A nanobody against a Paenibacillus BIG2 domain-containing protein

The target, a BIG2 domain-containing protein from Paenibacillus (possibly one domain of it): MRNHGKKKITVGVEDTRTLRIPLKPGLSVLKCISGNAEVLECTHDRTTVSITGLRPGVTTVCVIIGANGRPAMQLVYAVRVVEQDEE

The starting binder, a nanobody of 124 residues: EVQLVESGGGLVRAGGSLRLSCAASLRPSDRPSTIMGWFRQDPGKEREFVAAIFWIDGSSSYPDSVKGRFTISKDNARNAVYLQMNNLKPEDTAVYYCAVGSFELQDISSYKYWGQGTQVTVSS

Computed backbone of the complex, before any changes:
């Protein structure tokens, strides 16, 4: 069973975590899509996606991958945003 | 399980148009990773990618053989996709299948659920 892009990650509120996206030759990240913009936001470049936690919660980041503006595949990350323990 | 119902096939002269429809029993909005697509098959040949769309943002892809003539679109409210086929050629004659999958648009192994198919016949 192949499990494309179904990865779980955790990000603290006000933290940013950058993911290097596994890419086949000739492909790049075209877009990232936050499943809930109140919980997290994302940005990207050609090879990475950066996820910033905003509010505790669980949602997804969908990463669209392709070449020459032509979408080909996507990855989905399950993201949990948690309060940080600031002792 | 997911069920897919295709409609809109038929016989048309070369240069004509057809619009295929496919309604899904799932709500693709509940699974943003959903891909819906169309494949076609001549007797004795493997299924060929025709068009597909990412549900999350509506972005789509086509092979060169149909690009500019075929357009895939979606209807969130009806949980459906459509294939508008213009300037049809005899080479487009095939059984057209609707499919649902995830991850990769053009890879047939990414599609888990398939319709029963609808015949499109393009005469000279």
């Amino acid at each position: 069973m192949r499990n494309h892009g179904k990865k779980k990650i955790t990000v603290g509120v006000e933290d940013t975590r950058t993911l290097r996206i596994p890419l086949k030759p000739g492909l790049s990240v075209l877009k990232c899509i936050s499943g809930n913009a109140e919980v997290l936001e994302c940005t990207h470049d050609r090879t990475t996606v950066s996820i910033t936690g905003l509010r505790p919660g669980v949602t997804t980041v969908c990463v669209i991958i392709g070449a020459n503006g032509r979408p080909a595949m996507q990855l989905v990350y399950a993201v949990r945003v948690v309060e940080q323990d600031e002792e | 399980e997911v069920q897919l119902v295709e409609s809109g096939g038929g016989l048309v002269r070369a240069g004509g148009s057809l619009r295929l429809s496919c309604a899904a029993s799932l709500r693709p909005s509940d699974r943003p990773s959903t891909i819906m697509g169309w494949f076609r098959q001549d007797p004795g040949k493997e299924r060929e990618f025709v068009a597909a769309i990412f549900w999350i943002d509506g972005s789509s892809s086509y092979p060169d053989s149909v690009k500019g003539r075929f357009t895939i679109s979606k209807d969130n409210a009806r949980n459906a996709v459509y294939l508008q086929m213009n300037n049809l050629k005899p080479e487009d004659t095939a059984v057209y299948y609707c499919a649902v999958g995830s991850f990769e648009l053009q890879d047939i192994s990414s599609y888990k659920y398939w319709g029963q198919g609808t015949q499109v016949t393009v005469s000279s």

Residues are numbered sequentially along each chain, without an antibody numbering scheme. Computation, not experiment, supplied every structure and every judgment of whether a change strengthened, weakened or preserved binding.

The site lay mostly on target strands, taking in Lys31, Ile33, Thr60, Cys62, Ile64, the stretch from Arg70 to Gln74, and Val76, with His4 and Lys24 in loops. The starting binder's CDR3 paired backbone to backbone with target Ala72 and Gln74, its CDR2 covered the neighboring nonpolar side chains, and its CDR1 reached Gln74. The binder's framework met target Arg70. This design served as the initial running best, and all changes were made in the binder.

Trial 1. With tyrosine in place of Phe54 and leucine in place of Phe103, binding would probably be severely compromised. Phe54, in CDR2, had rested on target Ile64 and Pro71 through Gln74, while Phe103, in CDR3, had lain against target His4. The variant had no reliable placement. An added hydroxyl may have suited the largely nonpolar patch poorly, but the two changes could not be separated.

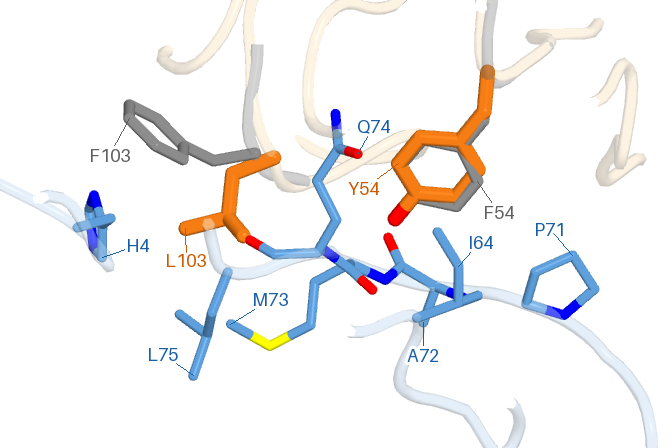
Tyrosine in place of Phe54 and leucine in place of Phe103, overlaid on the earlier pose near target His4, Ile64 and Pro71 to Leu75, with old side chains gray, new ones orange and target residues blue. Throughout, dashed lines are the polar contacts of just the one model drawn; only those that persist from model to model count as bonds in the text.

Trial 2. Modelling placed isoleucine in place of Ser33, with serine in place of Ile56, far below the running best. The backbone of Ser33, in CDR1, had hydrogen-bonded to target Gln74, and Ile56, in CDR2, had leaned on the target's Ile33. No dependable complex emerged, perhaps partly because a small polar serine could not cover that hydrophobic neighbor.

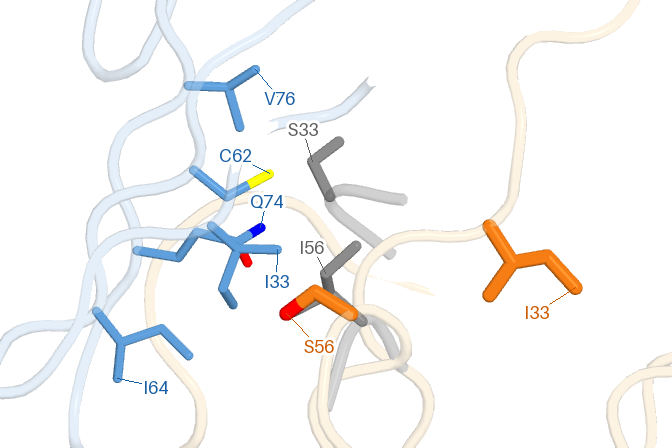
Isoleucine in place of Ser33 and serine in place of Ile56, near target Ile33, Cys62, Ile64, Gln74 and Val76.

Trial 3. Given glutamate in place of Phe54 and proline in place of Leu105, the binder was predicted to bind much more weakly. Its position became uncertain. Leu105, in CDR3, had touched target Pro71 and Ala72 and paired with the Ala72 backbone. Proline lacks the amide hydrogen used in strand pairing, and glutamate brought charge to a nonpolar patch, so either could have been responsible.

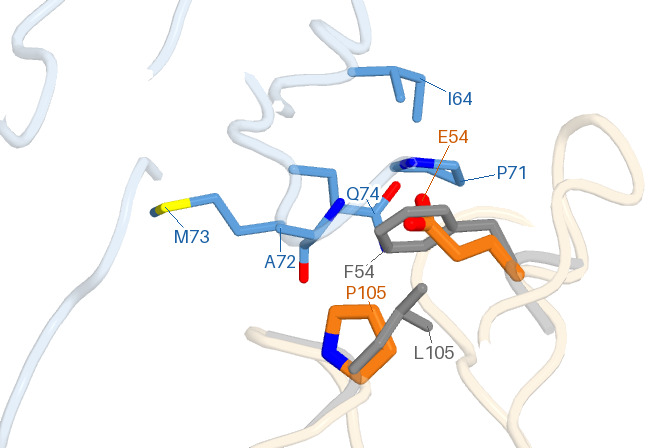
Glutamate in place of Phe54 and proline in place of Leu105, overlaid on the earlier pose beside target Ile64 and Pro71 to Gln74.

Trial 4. For proline in place of Ser33 and tyrosine in place of Phe103, the computed verdict was unfavorable. Tyr103 preserved the packing on target His4 and the pairing with Gln74, and added a hydrogen bond to the His4 backbone. Pro33, however, made no lasting contact. Losing the backbone bond from position 33 to Gln74 plausibly outweighed the gain.

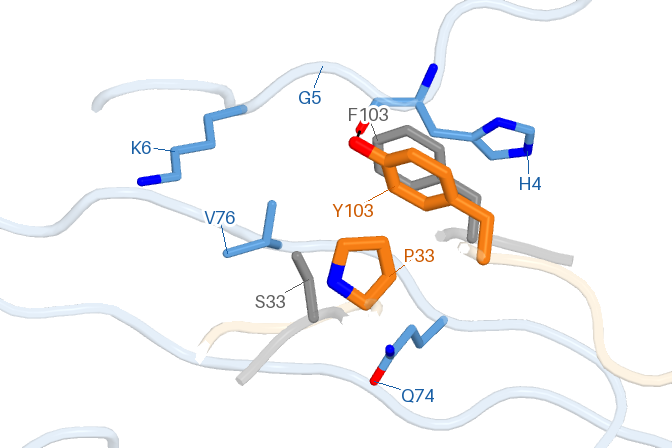
Proline in place of Ser33 and tyrosine in place of Phe103, near target His4, Lys6, Gln74 and Val76.

Trial 5. If methionine stood in place of Ile56 and asparagine in place of Asp57, binding would probably suffer greatly. Both original CDR2 residues had touched target Ile33, and Asp57 had formed a salt bridge with target Lys31. Neutral asparagine could not supply that charge, which may help explain why no convincing pose was found.

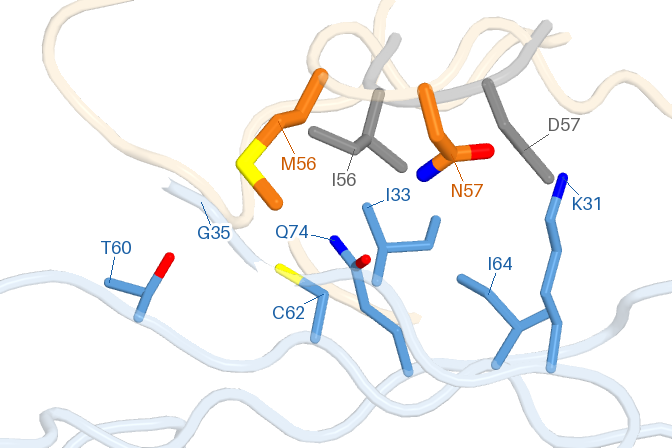
Methionine in place of Ile56 and asparagine in place of Asp57, near target Lys31, Ile33, Cys62 and Ile64.

Trial 6. Arginine in place of Ser33, with asparagine in place of Ser59, was computed to fall below the running best. Arg33 kept the backbone bond to target Gln74 and reached Val76, but brought its positive charge near target Lys6, a likely source of repulsion. Asn59, in CDR2, touched target Pro71 as serine had, while binder Phe54 lost contact with Ala72.

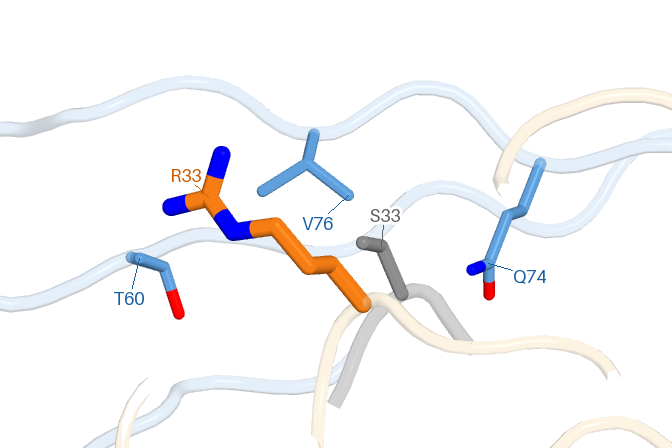
Arginine in place of Ser33, with target Thr60, Gln74 and Val76.

Trial 7. With leucine in place of Asp57 and glutamine in place of Phe103, the binder was expected to hold the target far more weakly. The changes removed the acid facing target Lys31 and the ring lying on target His4. The variant could not be positioned with confidence, leaving each change's share unknown.

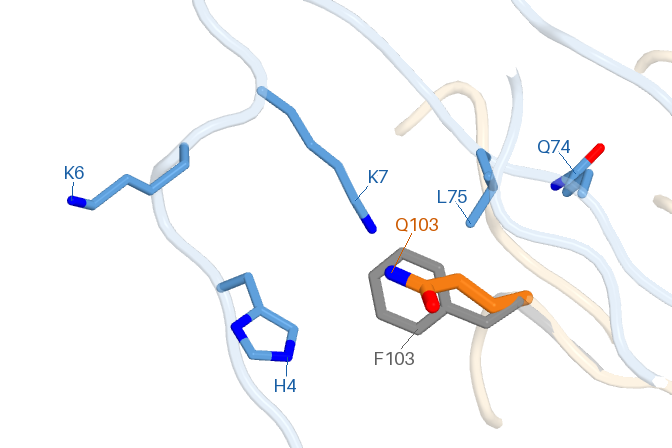
Glutamine in place of Phe103, near target His4, Lys6, Gln74 and Leu75.

Trial 8. The predicted verdict on alanine in place of Ser60 and valine in place of Phe103 was favorable. Val103 gave up the packing on target His4 but retained the pairing with Gln74, so a ring there was evidently dispensable. Ala60, in CDR2, only grazed target Pro71, like the serine before it, but neighboring Ser61 gained a hydrogen bond to the Pro71 backbone. A subtle resettling of CDR2 may have helped. Both changes were carried forward.

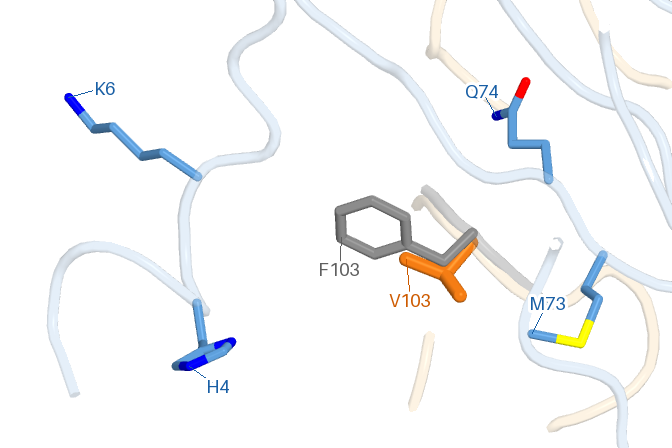
Valine in place of Phe103, near target His4, Lys6, Met73 and Gln74.

Trial 9. Were glutamine put in place of Glu104 and asparagine in place of Leu105, binding would probably be badly impaired. Glu104, in CDR3, had formed a salt bridge with target Lys24 and rested on Met73; glutamine merely brushed them. Asn105 kept the pairing with target Ala72 and traded packing on Pro71 for a hydrogen bond to its backbone. The binder shifted and its Ser59 left Pro71, suggesting that the new bond poorly replaced the lost charge and nonpolar contact.

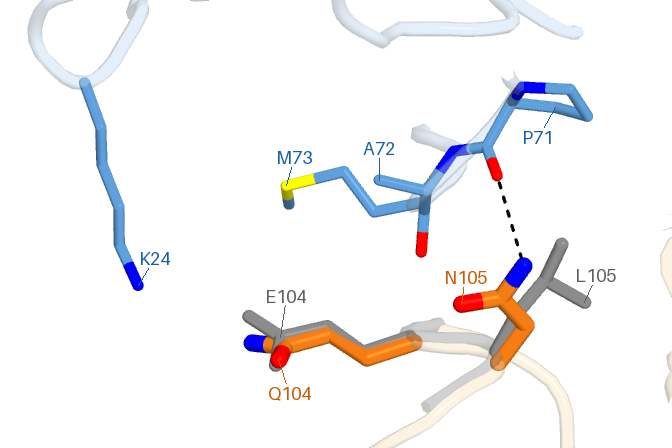
Glutamine in place of Glu104 and asparagine in place of Leu105, with target Lys24, Pro71, Ala72 and Met73.

Trial 10. The calculation put leucine in place of Ile56, with threonine in place of Glu104, far beneath the running best. Leu56 covered target Ile33 and Cys62 as isoleucine had. Short, neutral Thr104 lost the salt bridge to target Lys24 and scarcely reached Met73, making it the likelier cause. Binder Phe54 also slipped off target Ala72.

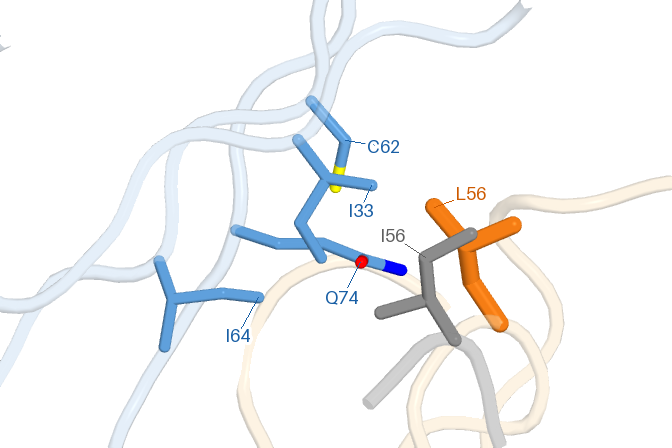
Leucine in place of Ile56, with target Ile33, Cys62, Ile64 and Gln74.

Trial 11. After receiving histidine in place of Ser33 and glutamate in place of Gln106, the binder was predicted to bind more strongly. His33 kept the backbone bond to target Gln74 and laid its ring against Thr60, Cys62 and Val76. In CDR3, Glu106 formed a salt bridge with target Arg70, which glutamine had hardly touched. Binder Ser61 switched its hydrogen bond from Pro71 to Arg70, and Ile56 left target Cys62. Added packing and complementary charge could both have contributed, and both changes entered the running best.

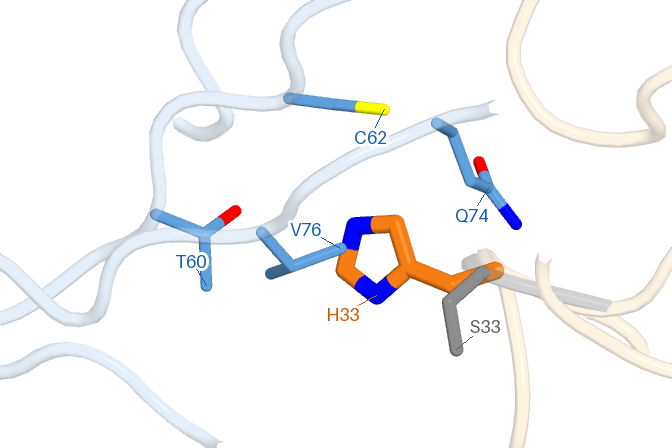
Histidine in place of Ser33, with target Thr60, Cys62, Gln74 and Val76.

Trial 12. For glutamate in place of Asp57 and lysine in place of Glu104, the modelled verdict was strongly unfavorable. Glu57 maintained the salt bridge to target Lys31 and extended its packing to Ile64. Lys104 still touched target Met73 but faced Lys24 with a like charge, probably the greater penalty. Binder His33, Phe54 and Ile56 also lost packing, on target Thr60, Ala72 and Ile33 respectively.

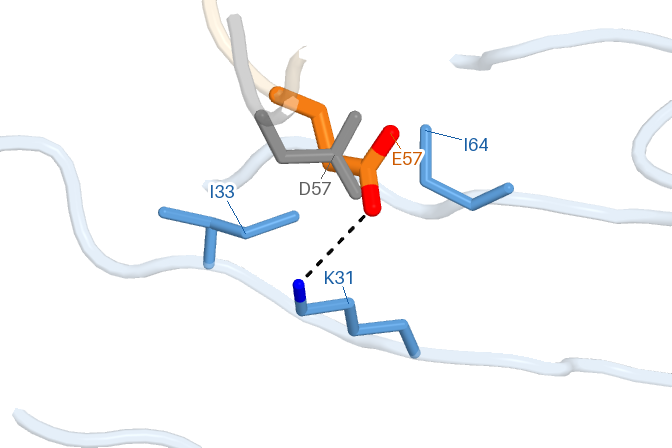
Glutamate in place of Asp57, with target Lys31, Ile33 and Ile64.

Trial 13. If valine were used in place of both Ser59 and Ala60, binding would probably be greatly weakened. Both positions had only skimmed target Pro71, and Ser59 also Ile64, yet the variant had no trustworthy pose. Such light contacts did not explain the result; adjacent branched side chains might have distorted CDR2.

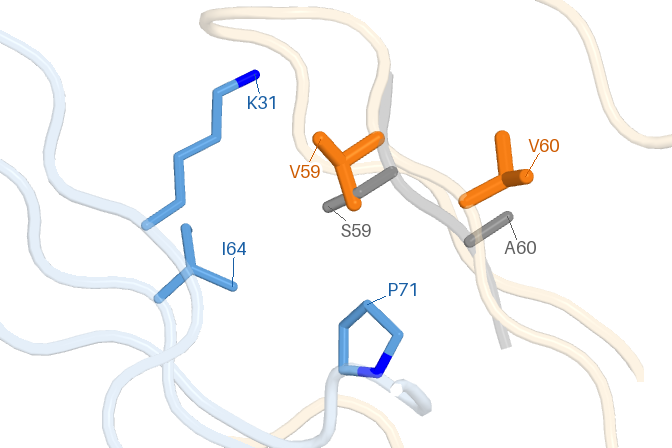
Valine in place of Ser59 and of Ala60, near target Lys31, Ile64 and Pro71.

Trial 14. Tryptophan in place of both Ala60 and Val103 was predicted to rank below the running best. Trp60 remained marginal to the interface, while Trp103 kept the backbone pairing and spread over target His4, Gln74 and Val76. Binder Ile56, Asp64 and Glu104 gained contacts with target Cys62, Arg70 and His4 respectively. However, binder His33 lost target Thr60 and Val76, and Ser61 lost its bond to Arg70. The added bulk may have displaced useful neighbors.

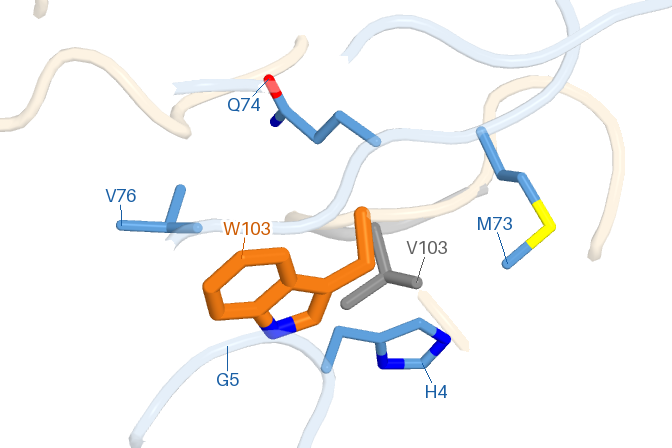
Tryptophan in place of Val103, near target His4, Met73, Gln74 and Val76.

Trial 15. With alanine in place of Ile35 and phenylalanine in place of Val103, the binder was expected to bind more tightly. The restored ring lay on target His4 again, with the Gln74 pairing intact. Position 35, in CDR1, remained at the fringe of Gln74. The backbone of binder Ser102 gained a hydrogen bond to Gln74, Ile56 regained target Cys62, and Asp57 settled against Lys31, although Leu105 lost its packing on Ala72. The smaller alanine may have let the loops seat better. Both changes were kept.

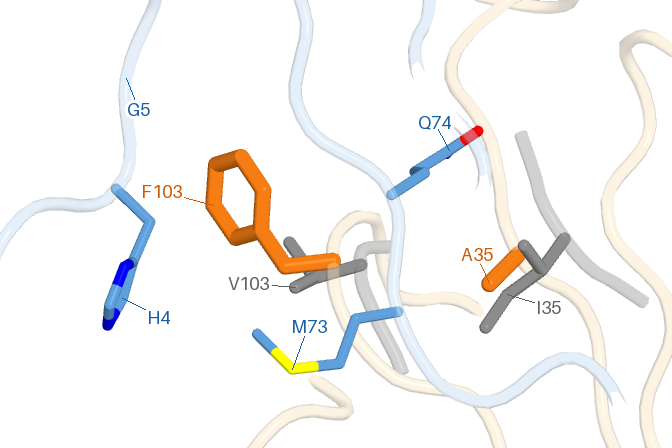
Alanine in place of Ile35 and phenylalanine in place of Val103, near target His4, Met73 and Gln74.

Trial 16. The computed verdict on leucine in place of Ile56 and aspartate in place of Glu104 was very unfavorable. Leu56 again preserved the contacts with target Ile33 and Cys62. Asp104 touched target Met73 but made no salt bridge to Lys24, suggesting that reach mattered as well as charge. Binder His33, Phe54 and Asp57 also lost packing, on target Thr60, Pro71 and Lys31 respectively.

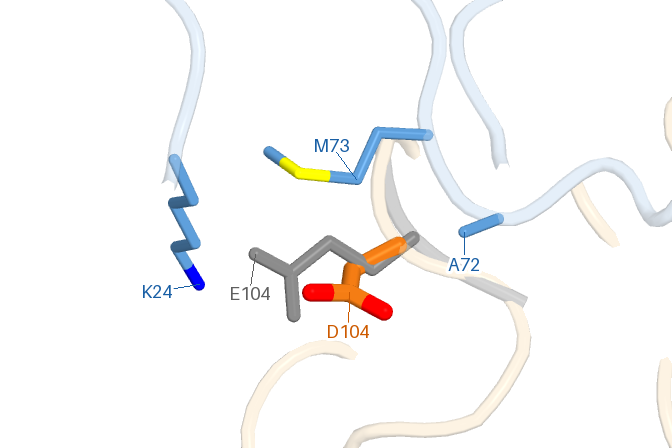
Aspartate in place of Glu104, with target Lys24, Ala72 and Met73.

Trial 17. With proline in place of Ser59 and alanine in place of Phe103, binding would probably be heavily compromised. The original residues had rested on target Pro71 and His4 respectively, and the variant yielded no credible arrangement. Since valine had been accepted at 103 without packing on His4, proline's constraint on the CDR2 backbone was a plausible, though unproven, culprit.

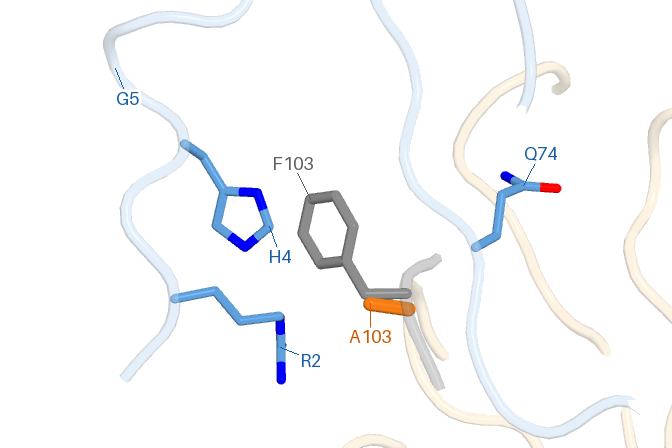
Alanine in place of Phe103, near target Arg2, His4, Gly5 and Gln74.

Trial 18. Modelling set isoleucine in place of Phe54, with aspartate in place of Ser61, below the running best. Asp61 turned a hydrogen bond with target Arg70 into a salt bridge and touched Pro71, but Ile54 no longer covered Ala72 or Met73. Binder Asp57 moved its packing from target Lys31 toward Ile64, Phe103 reached Leu75, and Lys67 approached the like-charged Arg70. The backbone bonds from binder His33 and Ser102 to Gln74 disappeared, so the smaller side chain at 54 may have unsettled the interface's center.

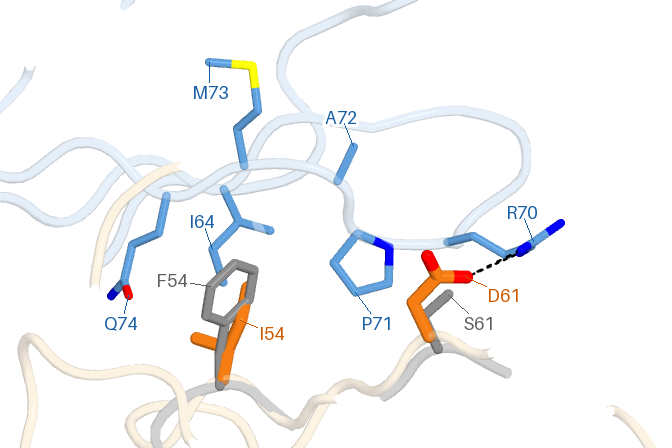
Isoleucine in place of Phe54 and aspartate in place of Ser61, with target Ile64 and Arg70 to Gln74.

The best design overall came from trial 15. It differed from the start by His33, Ala35, Ala60 and Glu106, had a confidently modelled interface, and was predicted to bind far better.

Its sequence: EVQLVESGGGLVRAGGSLRLSCAASLRPSDRPHTAMGWFRQDPGKEREFVAAIFWIDGSASYPDSVKGRFTISKDNARNAVYLQMNNLKPEDTAVYYCAVGSFELEDISSYKYWGQGTQVTVSS

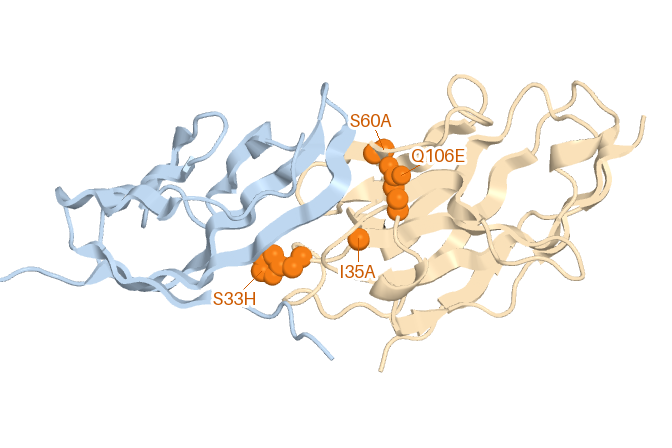
The final complex, with the target pale blue, the binder pale orange and side chains differing from the start as orange spheres.

Because changes always came in pairs, single-residue preferences remained inferences. The predictions favored a binder whose CDR3 backbone paired with target Ala72 and Gln74 through positions 105 and 103, supported by backbone bonds to Gln74 from positions 33 and 102. Around this core they favored phenylalanine at 54 over target Ile64 and Pro71 to Gln74, isoleucine at 56 on target Ile33 and Cys62, leucine at 105 on Pro71, and histidine at 33 against target Thr60 and Val76. Position 103 accepted valine, though the best design had phenylalanine on target His4. Small residues were preferred at 35 and 59 to 61.

The target's basic residues were best met by acids: Asp57 for Lys31, Glu106 for Arg70 and especially Glu104 for Lys24, since every replacement at 104 broke that salt bridge and belonged to a far poorer design. The predictions argued against positive charge at 33 or 104, proline at 33, 59 or 105, removing the acid at 57, replacing Phe54, and adding bulk at the expense of neighboring contacts.